The target was a ribosomal L7Ae/L30e/S12e/Gadd45 family protein from a Candidatus Woesearchaeota archaeon.

Target sequence: MEKLKQDLLESSEKLVFGTERNLKLLKDDRIKRIYITSNCIDTIKEEIKRYALHNGKTEIVELNATNSETGLICKKPFSISVIGLIK

Starting antibody Fv, numbered sequentially along each chain: VH: EVQLVESGGGLVKPGGSLRLSCAASGFTKNTLEMHWVRQAPGKGLEWVSSIGVIIGAIYYADSVKGRFTISRDNSGNSLFLQMNSLRVEDTAVYYCARTTYTSEGYEDYPNDWNWGQGTLVTVSS VL: QSVLTQTPSASGTPGQRVTISCSGSRSNIGVNSVYWFQQFPGAAPQLLIYRSNERASGVPARFSGSKSDTSASLAISGLRSEDEAHYYCAALDLSLGERVFGGGTKVTVL

Co-folded model of the target and the binder:
């Protein structure tokens, strides 16, 4: 959570919210760090973890926060399961 | 509801080749990964291969690397498994499976696994 | 050789509670969710439990899943004759990069 708060403060223009957008960017090797909430759908978590381990270049941060709590932290009016920091 | 239908199974001699197909029908836009999972007669389930629909990453079990190739057609509605250099131990029912996601705006909806009915591959002299 | 170790069989009379275990490691169950599949004779597997403890759509409440540390458990309370099937646990293994299954548990209703 501290890393996400730091990115929100220092690099907010590089943050991408939402699963589909982040999976597409991850495919294009555009993601430096990816945040996954505690209640993200299993198959999405597994795809991200597996791909990031395979490429060895993407940092994975698993949050203890839920998607609802993460939405509030990001000051968004919706739940967010996946947040990416672009390169 | 998505229906998965496998085809292409049959009898083949050791060293031979076979190409399996899996046709998906219904709403398929929320597919995250497609898989081949096999079950030898009287045995348990064994994962064979996966392909990511969005990321495009391809994975194989060590037992089939170099011999099997997973692919999808351009429409994304068909999954294939090219099986070369077949061995007796490859004898199994081969299932097509898919894992799903649903995303609207920034919210995700659960729906994890769908299975086909399987196609039998027998490798025997 | 299954990466996940399951109880090979379990049995009970109608109305009893049956528990199935699935033992893994820190590279699979310890860090990833557990799925449970039900397979009737001659049929394809069907999803029973996802996220270690959530029932798939249409699955009766008498099925429940749990995990602790590197092990998972499936419980069937109020056992019925239609529960006679094979049950498989599964998880992603990050060390292997593979989805791994248990060897299966045959549940028999006496």
């Amino acid at each position: 959570m501290e890393k996400l708060k730091q990115d929100l403060l220092e690099s907010s223009e590089k943050l991408v919210f939402g699963t589909e957008r982040n999976l597409k960017l991850l495919k294009d090797d555009r993601i430096k760090r990816i945040y996954i909430t505690s209640n993200c759908i299993d198959t999405i978590k597994e795809e991200i973890k597996r791909y990031a381990l395979h490429n060895g270049k993407t940092e994975i941060v698993e949050l203890n926060a839920t998607n609802s709590e993460t939405g509030l932290i990001c000051k968004k009016p919706f739940s967010i399961s996946v947040i990416g920091l672009i390169k | 509801e998505v229906q998965l239908v496998e085809s292409g199974g049959g009898l083949v001699k050791p060293g031979g080749s076979l190409r399996l197909s899996c046709a998906a029908s219904g709403f398929t836009k929320n597919t995250l990964e497609m898989h081949w999972v096999r079950q030898a007669p009287g045995k348990g389930l064994e994962w064979v291969s996966s392909i990511g629909v969005i990321i495009g990453a391809i994975y194989y079990a060590d037992s089939v690397k170099g011999r099997f190739t997973i692919s999808r057609d351009n429409s994304g509605n068909s999954l294939f498994l090219q099986m070369n250099s077949l061995r007796v131990e490859d004898t199994a029912v081969y299932y097509c499976a898919r894992t799903t996601y649903t995303s609207e705006g920034y919210e995700d909806y659960p729906n994890d696994w769908n299975w086909g009915q399987g196609t039998l591959v027998t490798v025997s002299s | 050789q299954s990466v996940l170790t399951q109880t090979p069989s379990a049995s009970g009379t109608p109305g009893q509670r049956v528990t199935i275990s699935c033992s893994g490691s820190r590279s699979n169950i310890g860090v990833n969710s557990v799925y449970w599949f039900q397979q009737f004779p001659g049929a394809a597997p069907q999803l029973l439990i996802y996220r270690s403890n959530e029932r798939a759509s249409g699955v009766p409440a008498r099925f429940s899943g749990s995990k602790s540390d590197t092990s998972a458990s499936l419980a069937i309370s109020g056992l019925r004759s239609e529960d006679e099937a094979h049950y498989y646990c599964a998880a992603l293994d990050l060390s292997l990069g593979e989805r791994v299954f248990g060897g299966g548990t045959k549940v028999t209703v006496l």

All structures and binding effects described here were computed, and none was measured.

The first variant changed P to Q at heavy-chain position 110, in CDR-H3, where the proline had no steady contact with the target. The modelled interaction got stronger, and this variant replaced the starting design as the reference. The glutamine only grazed target I41, so the gain may have come from freeing the loop backbone of proline's constraint.

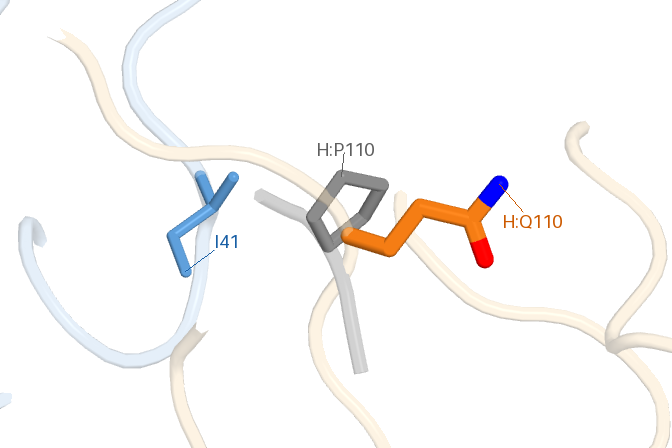
P to Q at heavy-chain position 110 beside target I41, with the old side chain gray, the new one orange and the target blue. In every panel, a dashed line is a polar contact in that particular model; a bond that most other predictions lack is treated as absent in the text.

Two heavy-chain substitutions were then combined: I to Y at position 55, which lay against target L23, E47 and Y51, and Q to M at position 110, which brushed I41. The result was a large predicted loss. The antibody could not be placed reliably on the target. Crowding by the tyrosine was plausible, but the two effects could not be separated.

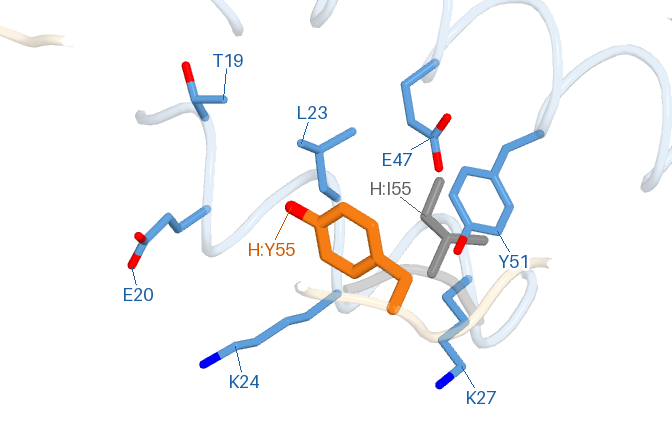
I to Y at heavy-chain position 55, with target residues including L23, K27, E47 and Y51.

Y to V at heavy-chain position 106 replaced a CDR-H3 ring that rested on target F17, G18, F78 and I80. This variant came out behind in the prediction. Valine held no steady contact, probably because it could not span this largely hydrophobic patch. Heavy-chain E104 settled against target G18, while heavy-chain D112 came near the like-charged target D42.

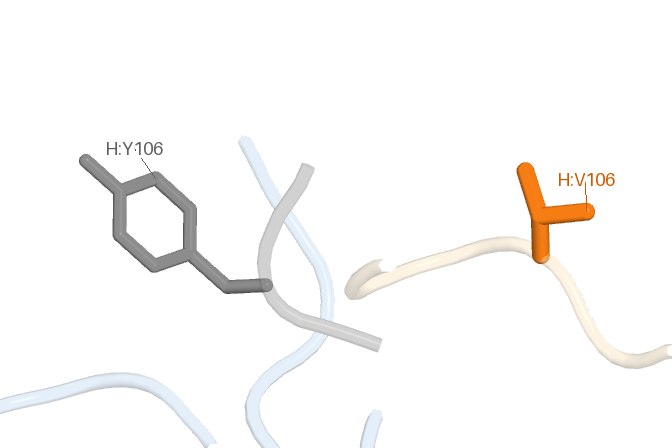
Y to V at heavy-chain position 106, with the old binder laid onto the new pose.

The next variant paired A to I at heavy-chain position 57 with Y to Q at light-chain position 35. The alanine had touched target Y51, and the tyrosine had packed against and hydrogen-bonded to target E46. The pair was predicted to diminish binding sharply. Isoleucine still met Y51, but glutamine only skimmed D42 and E46. The lost hydrogen bond, the added bulk at position 57, or both could have been responsible.

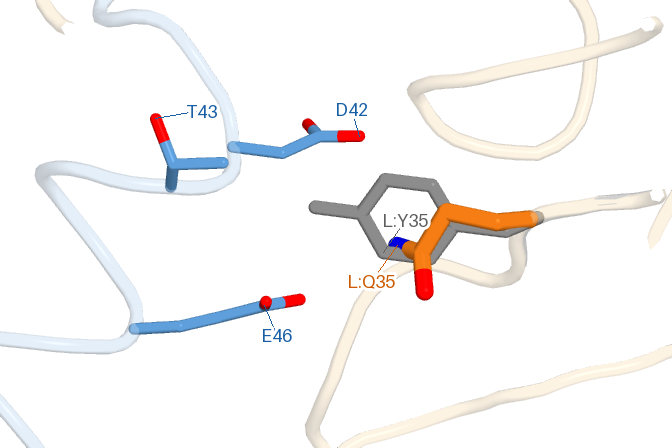
Y to Q at light-chain position 35, with target D42, T43 and E46.

Q to Y at heavy-chain position 110, on the fringe of target I41, was tried with L to Y at light-chain position 92, which sat against target E46 and R50. The modelled interaction became much weaker. No dependable binding geometry emerged, leaving it unclear whether either aromatic ring was too large for its site.

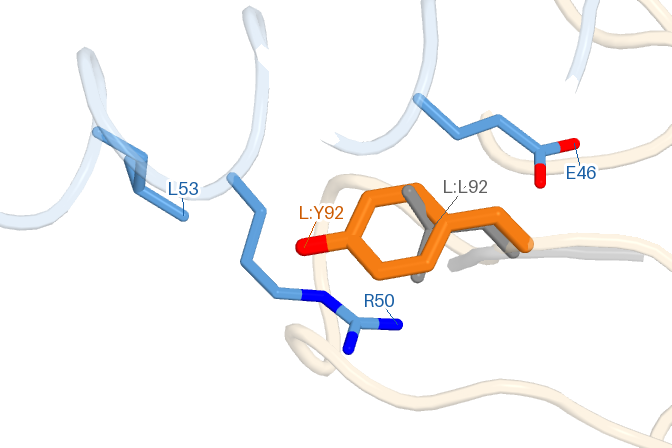
L to Y at light-chain position 92, with target E46, R50 and L53.

T to L at heavy-chain position 99 altered a CDR-H3 residue in contact with target T43. On its own, this substitution was predicted to be severely damaging. The complex was too uncertain for new contacts to be read. The small, polar threonine may have occupied a space that could not take leucine, or helped to shape the base of the loop.

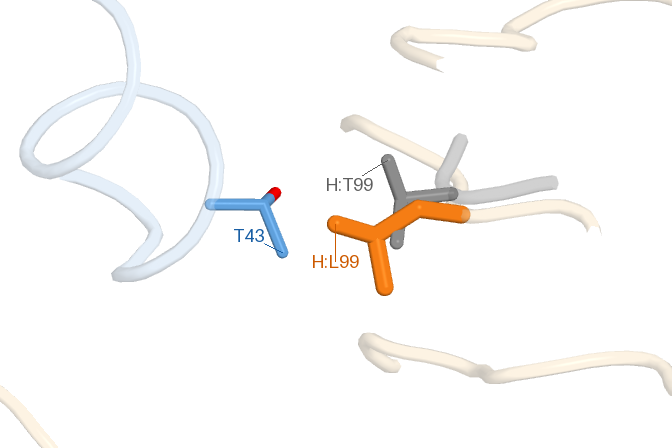
T to L at heavy-chain position 99, with target T43.

Y to E at heavy-chain position 106 put an acid in place of the ring covering target F17, G18, F78 and I80. A predicted loss followed. Glutamate found no lasting partner, consistent with a charged group being ill-suited to a nonpolar surface. As with valine, heavy-chain E104 met target G18 and heavy-chain D112 approached target D42, this time also touching T43.

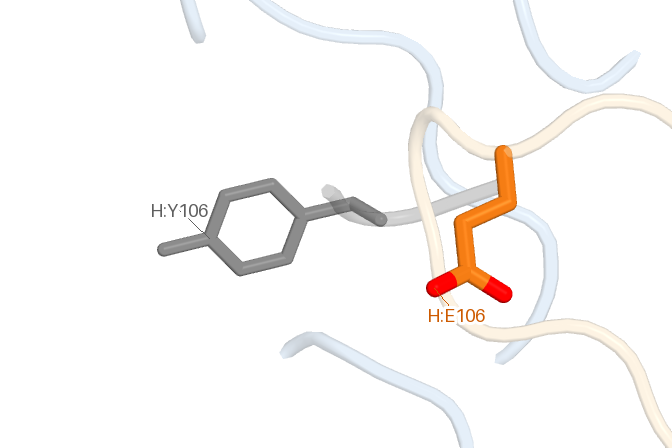
Y to E at heavy-chain position 106, with the old binder superimposed on the new pose.

N to L at heavy-chain position 111 changed a residue in only glancing contact with target I41, D42 and T43. It was predicted to be tolerated, without a clear gain, and the reference was kept. Leucine packed against I41 and T43, but the backbone hydrogen bond from heavy-chain T100 to target T43 disappeared, so the two changes may have cancelled.

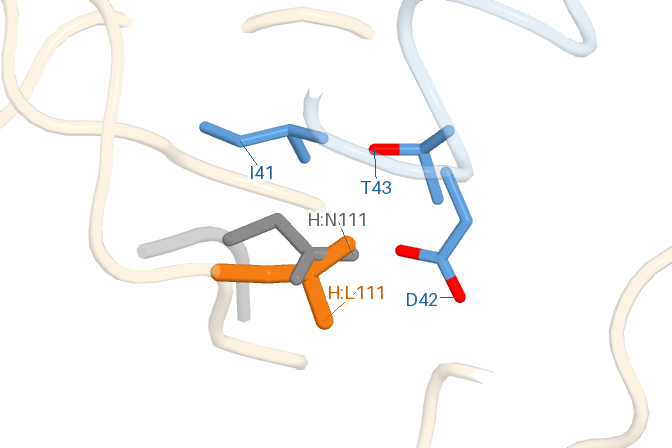
N to L at heavy-chain position 111, with target I41, D42 and T43.

Another heavy-chain pair joined I to L at position 54, which contacted target L23, with Y to H at position 106, which covered the patch around target F17 and F78. The variant came out far behind in the prediction. Its placement was unreliable, and although a smaller, more polar ring might have suited the patch poorly, neither substitution could be blamed individually.

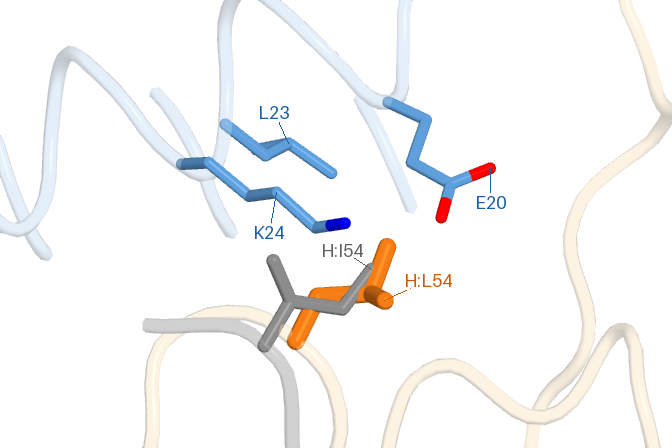
I to L at heavy-chain position 54, with target E20, L23 and K24.

I to L at heavy-chain position 55 moved the branch point of a CDR-H2 side chain lying against target L23, E47 and Y51. This was predicted to boost binding, and the variant became the reference. Leucine kept those contacts and also reached L26 and K27, suggesting that its shape fitted this helical surface more fully at the same size. Elsewhere, heavy-chain I54 met target E20 and light-chain Y35 met target T43, although heavy-chain T100 lost its backbone bond to T43.

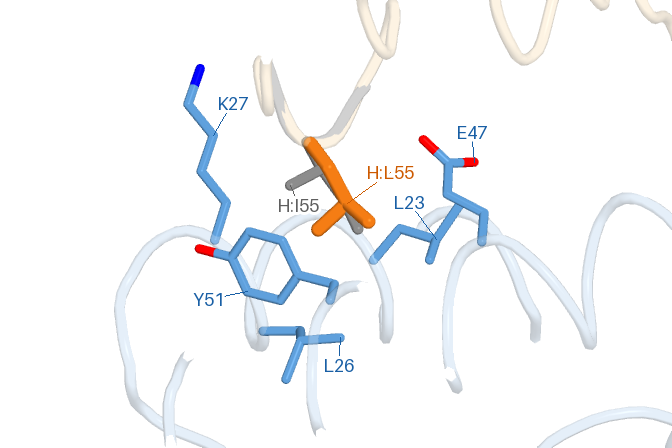
I to L at heavy-chain position 55, with target L23, L26, K27, E47 and Y51.

A to S at heavy-chain position 57, next to target Y51, was combined with Y to P at heavy-chain position 106. In the new reference, Y106 both covered its hydrophobic patch and shared a backbone hydrogen bond with target S81. The predicted loss was large. Serine stayed against Y51, whereas proline left the patch and only brushed target N67 and S79. Neighbouring heavy-chain E107 and D108 lost their packing against target S79 and I44, respectively, suggesting a wider disturbance of CDR-H3.

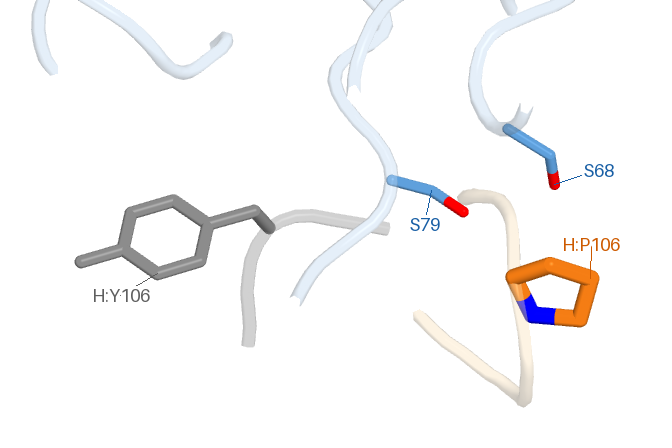
Y to P at heavy-chain position 106 near target S68 and S79, with the old binder laid onto the new pose.

E to D at heavy-chain position 107 shortened an acidic side chain that rested on target N67 and S79. Predicted binding was essentially unchanged, and the reference stood. Aspartate retained both contacts and added hydrogen bonds to N67 and S81. Their benefit may have been offset by heavy-chain Y106 losing contact with target I80.

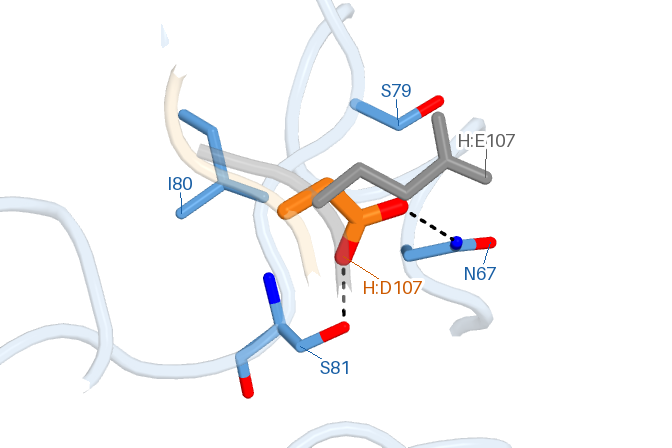
E to D at heavy-chain position 107, with target N67, S79, I80 and S81.

Y to P at heavy-chain position 106 was next made alone, replacing the residue that engaged target F17, G18, F78, I80 and the S81 backbone. The modelled interaction got weaker. Proline, which has neither an aromatic ring nor a backbone NH, made no steady contact, and heavy-chain D108 lost its hydrogen bond to target T19. New light-chain bonds to target D42 apparently did not compensate. The loss was smaller than with serine also present at position 57, implying that the serine had carried its own cost in that pair.

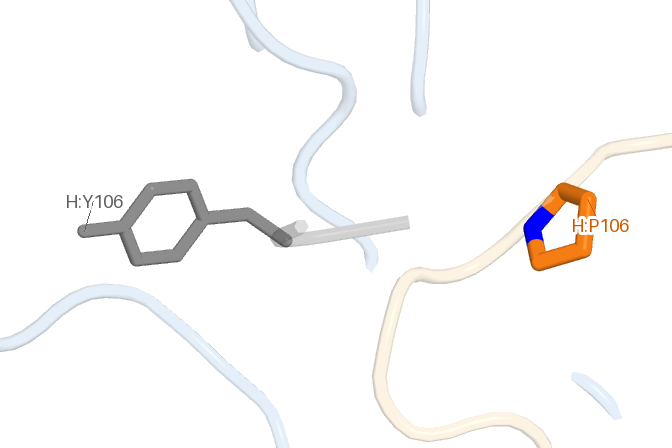
Y to P at heavy-chain position 106, with the old binder overlaid on the new pose.

E to D at heavy-chain position 107 was then paired with N to S at heavy-chain position 111. The glutamate had touched target N67 and S79, while the asparagine by now packed against I41 and hydrogen-bonded to D42 and T43. The combination was predicted to be advantageous and was carried forward as the reference. Aspartate again bonded to N67 and S81, with heavy-chain Y106 again releasing I80, and serine bonded to D42 while resting on T43. Heavy-chain T100 regained its backbone bond to target T43, and heavy-chain Y59 gained a hydrogen bond to target N55. Since aspartate alone had been neutral, the smaller serine probably helped the loop settle, though it may have needed the aspartate to do so.

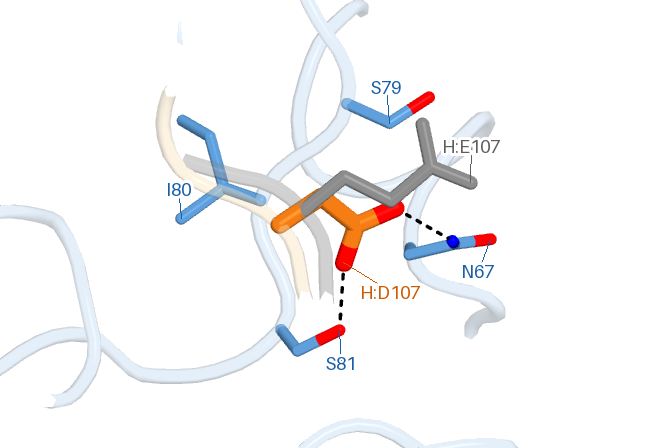
E to D at heavy-chain position 107, shown among target N67, S79, I80 and S81.

Y to H at heavy-chain position 101 exchanged the ring that lay on target I44. The substitution was predicted to diminish binding. Histidine still touched I44, perhaps as a poorer partner for that nonpolar side chain. Farther away, heavy-chain Y59 lost its bond to target N55, and light-chain L94 lost contact with R50 and its backbone bond to H54, changes that the local contacts did not explain.

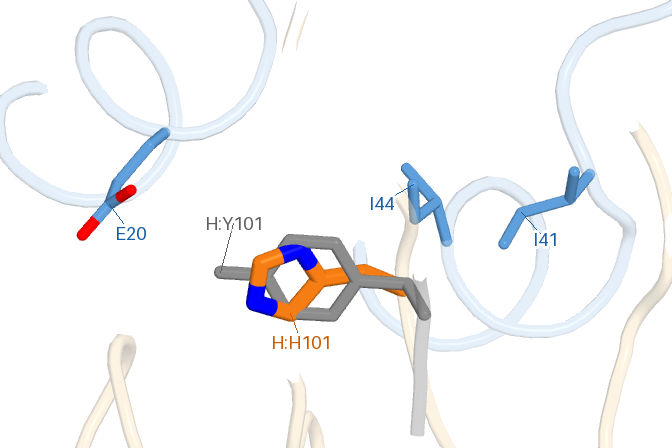
Y to H at heavy-chain position 101, with target E20, I41 and I44.

A to N at heavy-chain position 57 placed an amide where a methyl group had met target Y51. This variant fell far behind the reference in the prediction. Asparagine remained against Y51, but the same contacts of heavy-chain Y59 and light-chain L94 with target N55, R50 and H54 were lost. Together with the pairs containing isoleucine or serine here, this suggested a close fit with little room for more than alanine.

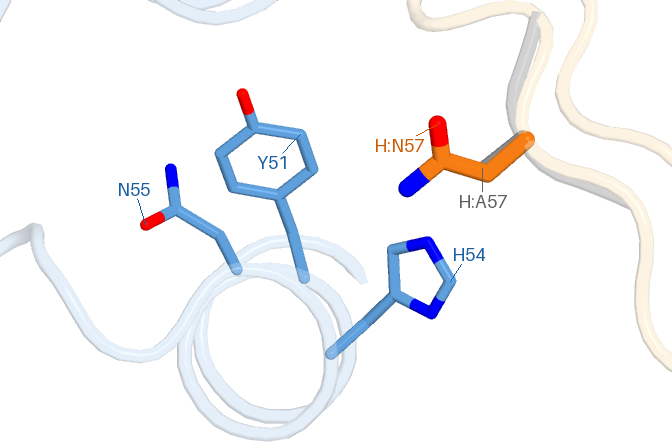
A to N at heavy-chain position 57, with target Y51, H54 and N55.

Two light-chain substitutions were made together: Y to M at position 35, which hydrogen-bonded to target D42 and E46, and L to R at position 92, which lay against E46 and R50. A large predicted loss resulted, and the model gave no trustworthy arrangement of the complex. Methionine lacked the hydroxyl for those bonds, and arginine may have been repelled by target R50, but neither explanation was isolated.

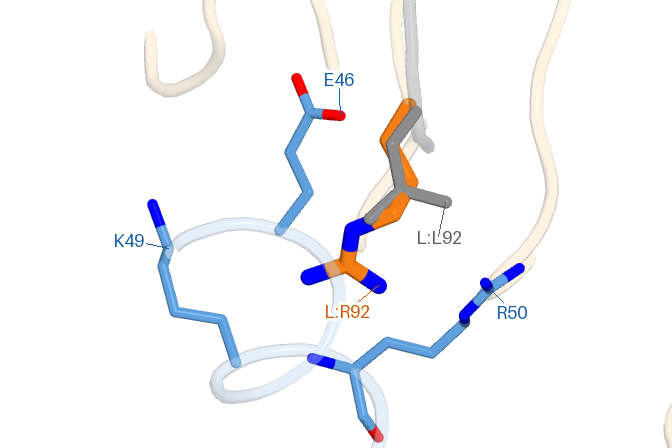
L to R at light-chain position 92 near target E46, K49 and R50, with the variant laid onto the earlier design's pose.

L to P at heavy-chain position 55 was combined with Y to F at light-chain position 50. The leucine had contacted target L23, L26, K27, E47 and Y51, whereas the framework tyrosine only grazed D42. Together they were predicted to be highly damaging. The binding mode could not be established. Proline may have removed packing and distorted CDR-H2, though a contribution from the phenylalanine could not be excluded.

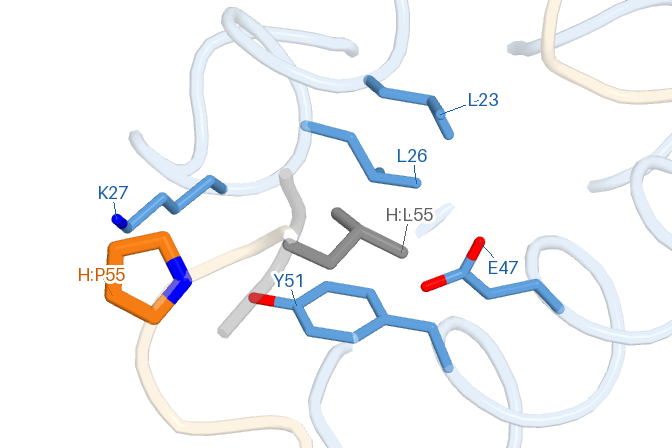
L to P at heavy-chain position 55 near target L23, L26, K27, E47 and Y51, with the variant laid onto the earlier design's pose.

The best design overall carried four heavy-chain substitutions: I to L at position 55, E to D at position 107, P to Q at position 110 and N to S at position 111. It came out far ahead of the starting design in the prediction, and its interface was modelled with confidence.

Final design: VH: EVQLVESGGGLVKPGGSLRLSCAASGFTKNTLEMHWVRQAPGKGLEWVSSIGVILGAIYYADSVKGRFTISRDNSGNSLFLQMNSLRVEDTAVYYCARTTYTSEGYDDYQSDWNWGQGTLVTVSS VL: QSVLTQTPSASGTPGQRVTISCSGSRSNIGVNSVYWFQQFPGAAPQLLIYRSNERASGVPARFSGSKSDTSASLAISGLRSEDEAHYYCAALDLSLGERVFGGGTKVTVL

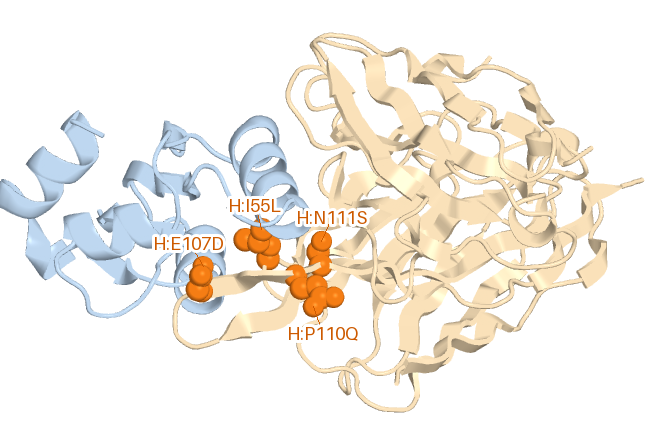
The whole final complex, with the target pale blue, the binder pale orange and the side chains that differ from the start as orange spheres.

Against this target, the predictions favored closely fitted nonpolar side chains supported by short polar ones. In heavy-chain CDR-H2, that meant leucine at position 55 against target L23, L26, K27, E47 and Y51, and alanine at 57 beside Y51. In CDR-H3, it meant threonine at 99 on target T43, tyrosine at 101 on I44, and tyrosine at 106 across F17, G18 and F78. Glutamine was preferred to proline at 110. Aspartate at 107 and serine at 111 were favored together, the former bonding to target N67 and S81 and the latter to D42.

The favored light chain was the original one, meeting the charged face of a target helix with Y35 bonded to target D42 and E46, L92 against E46 and R50, and R99 in a salt bridge with E46. Every variant altering light-chain position 35 or 92 showed a large predicted loss, although those positions were changed only in pairs. The clearest changes to avoid, according to the predictions, were in the heavy chain: removing the aromatic ring at 106, putting histidine at 101, and enlarging the small residues at 57 and 99.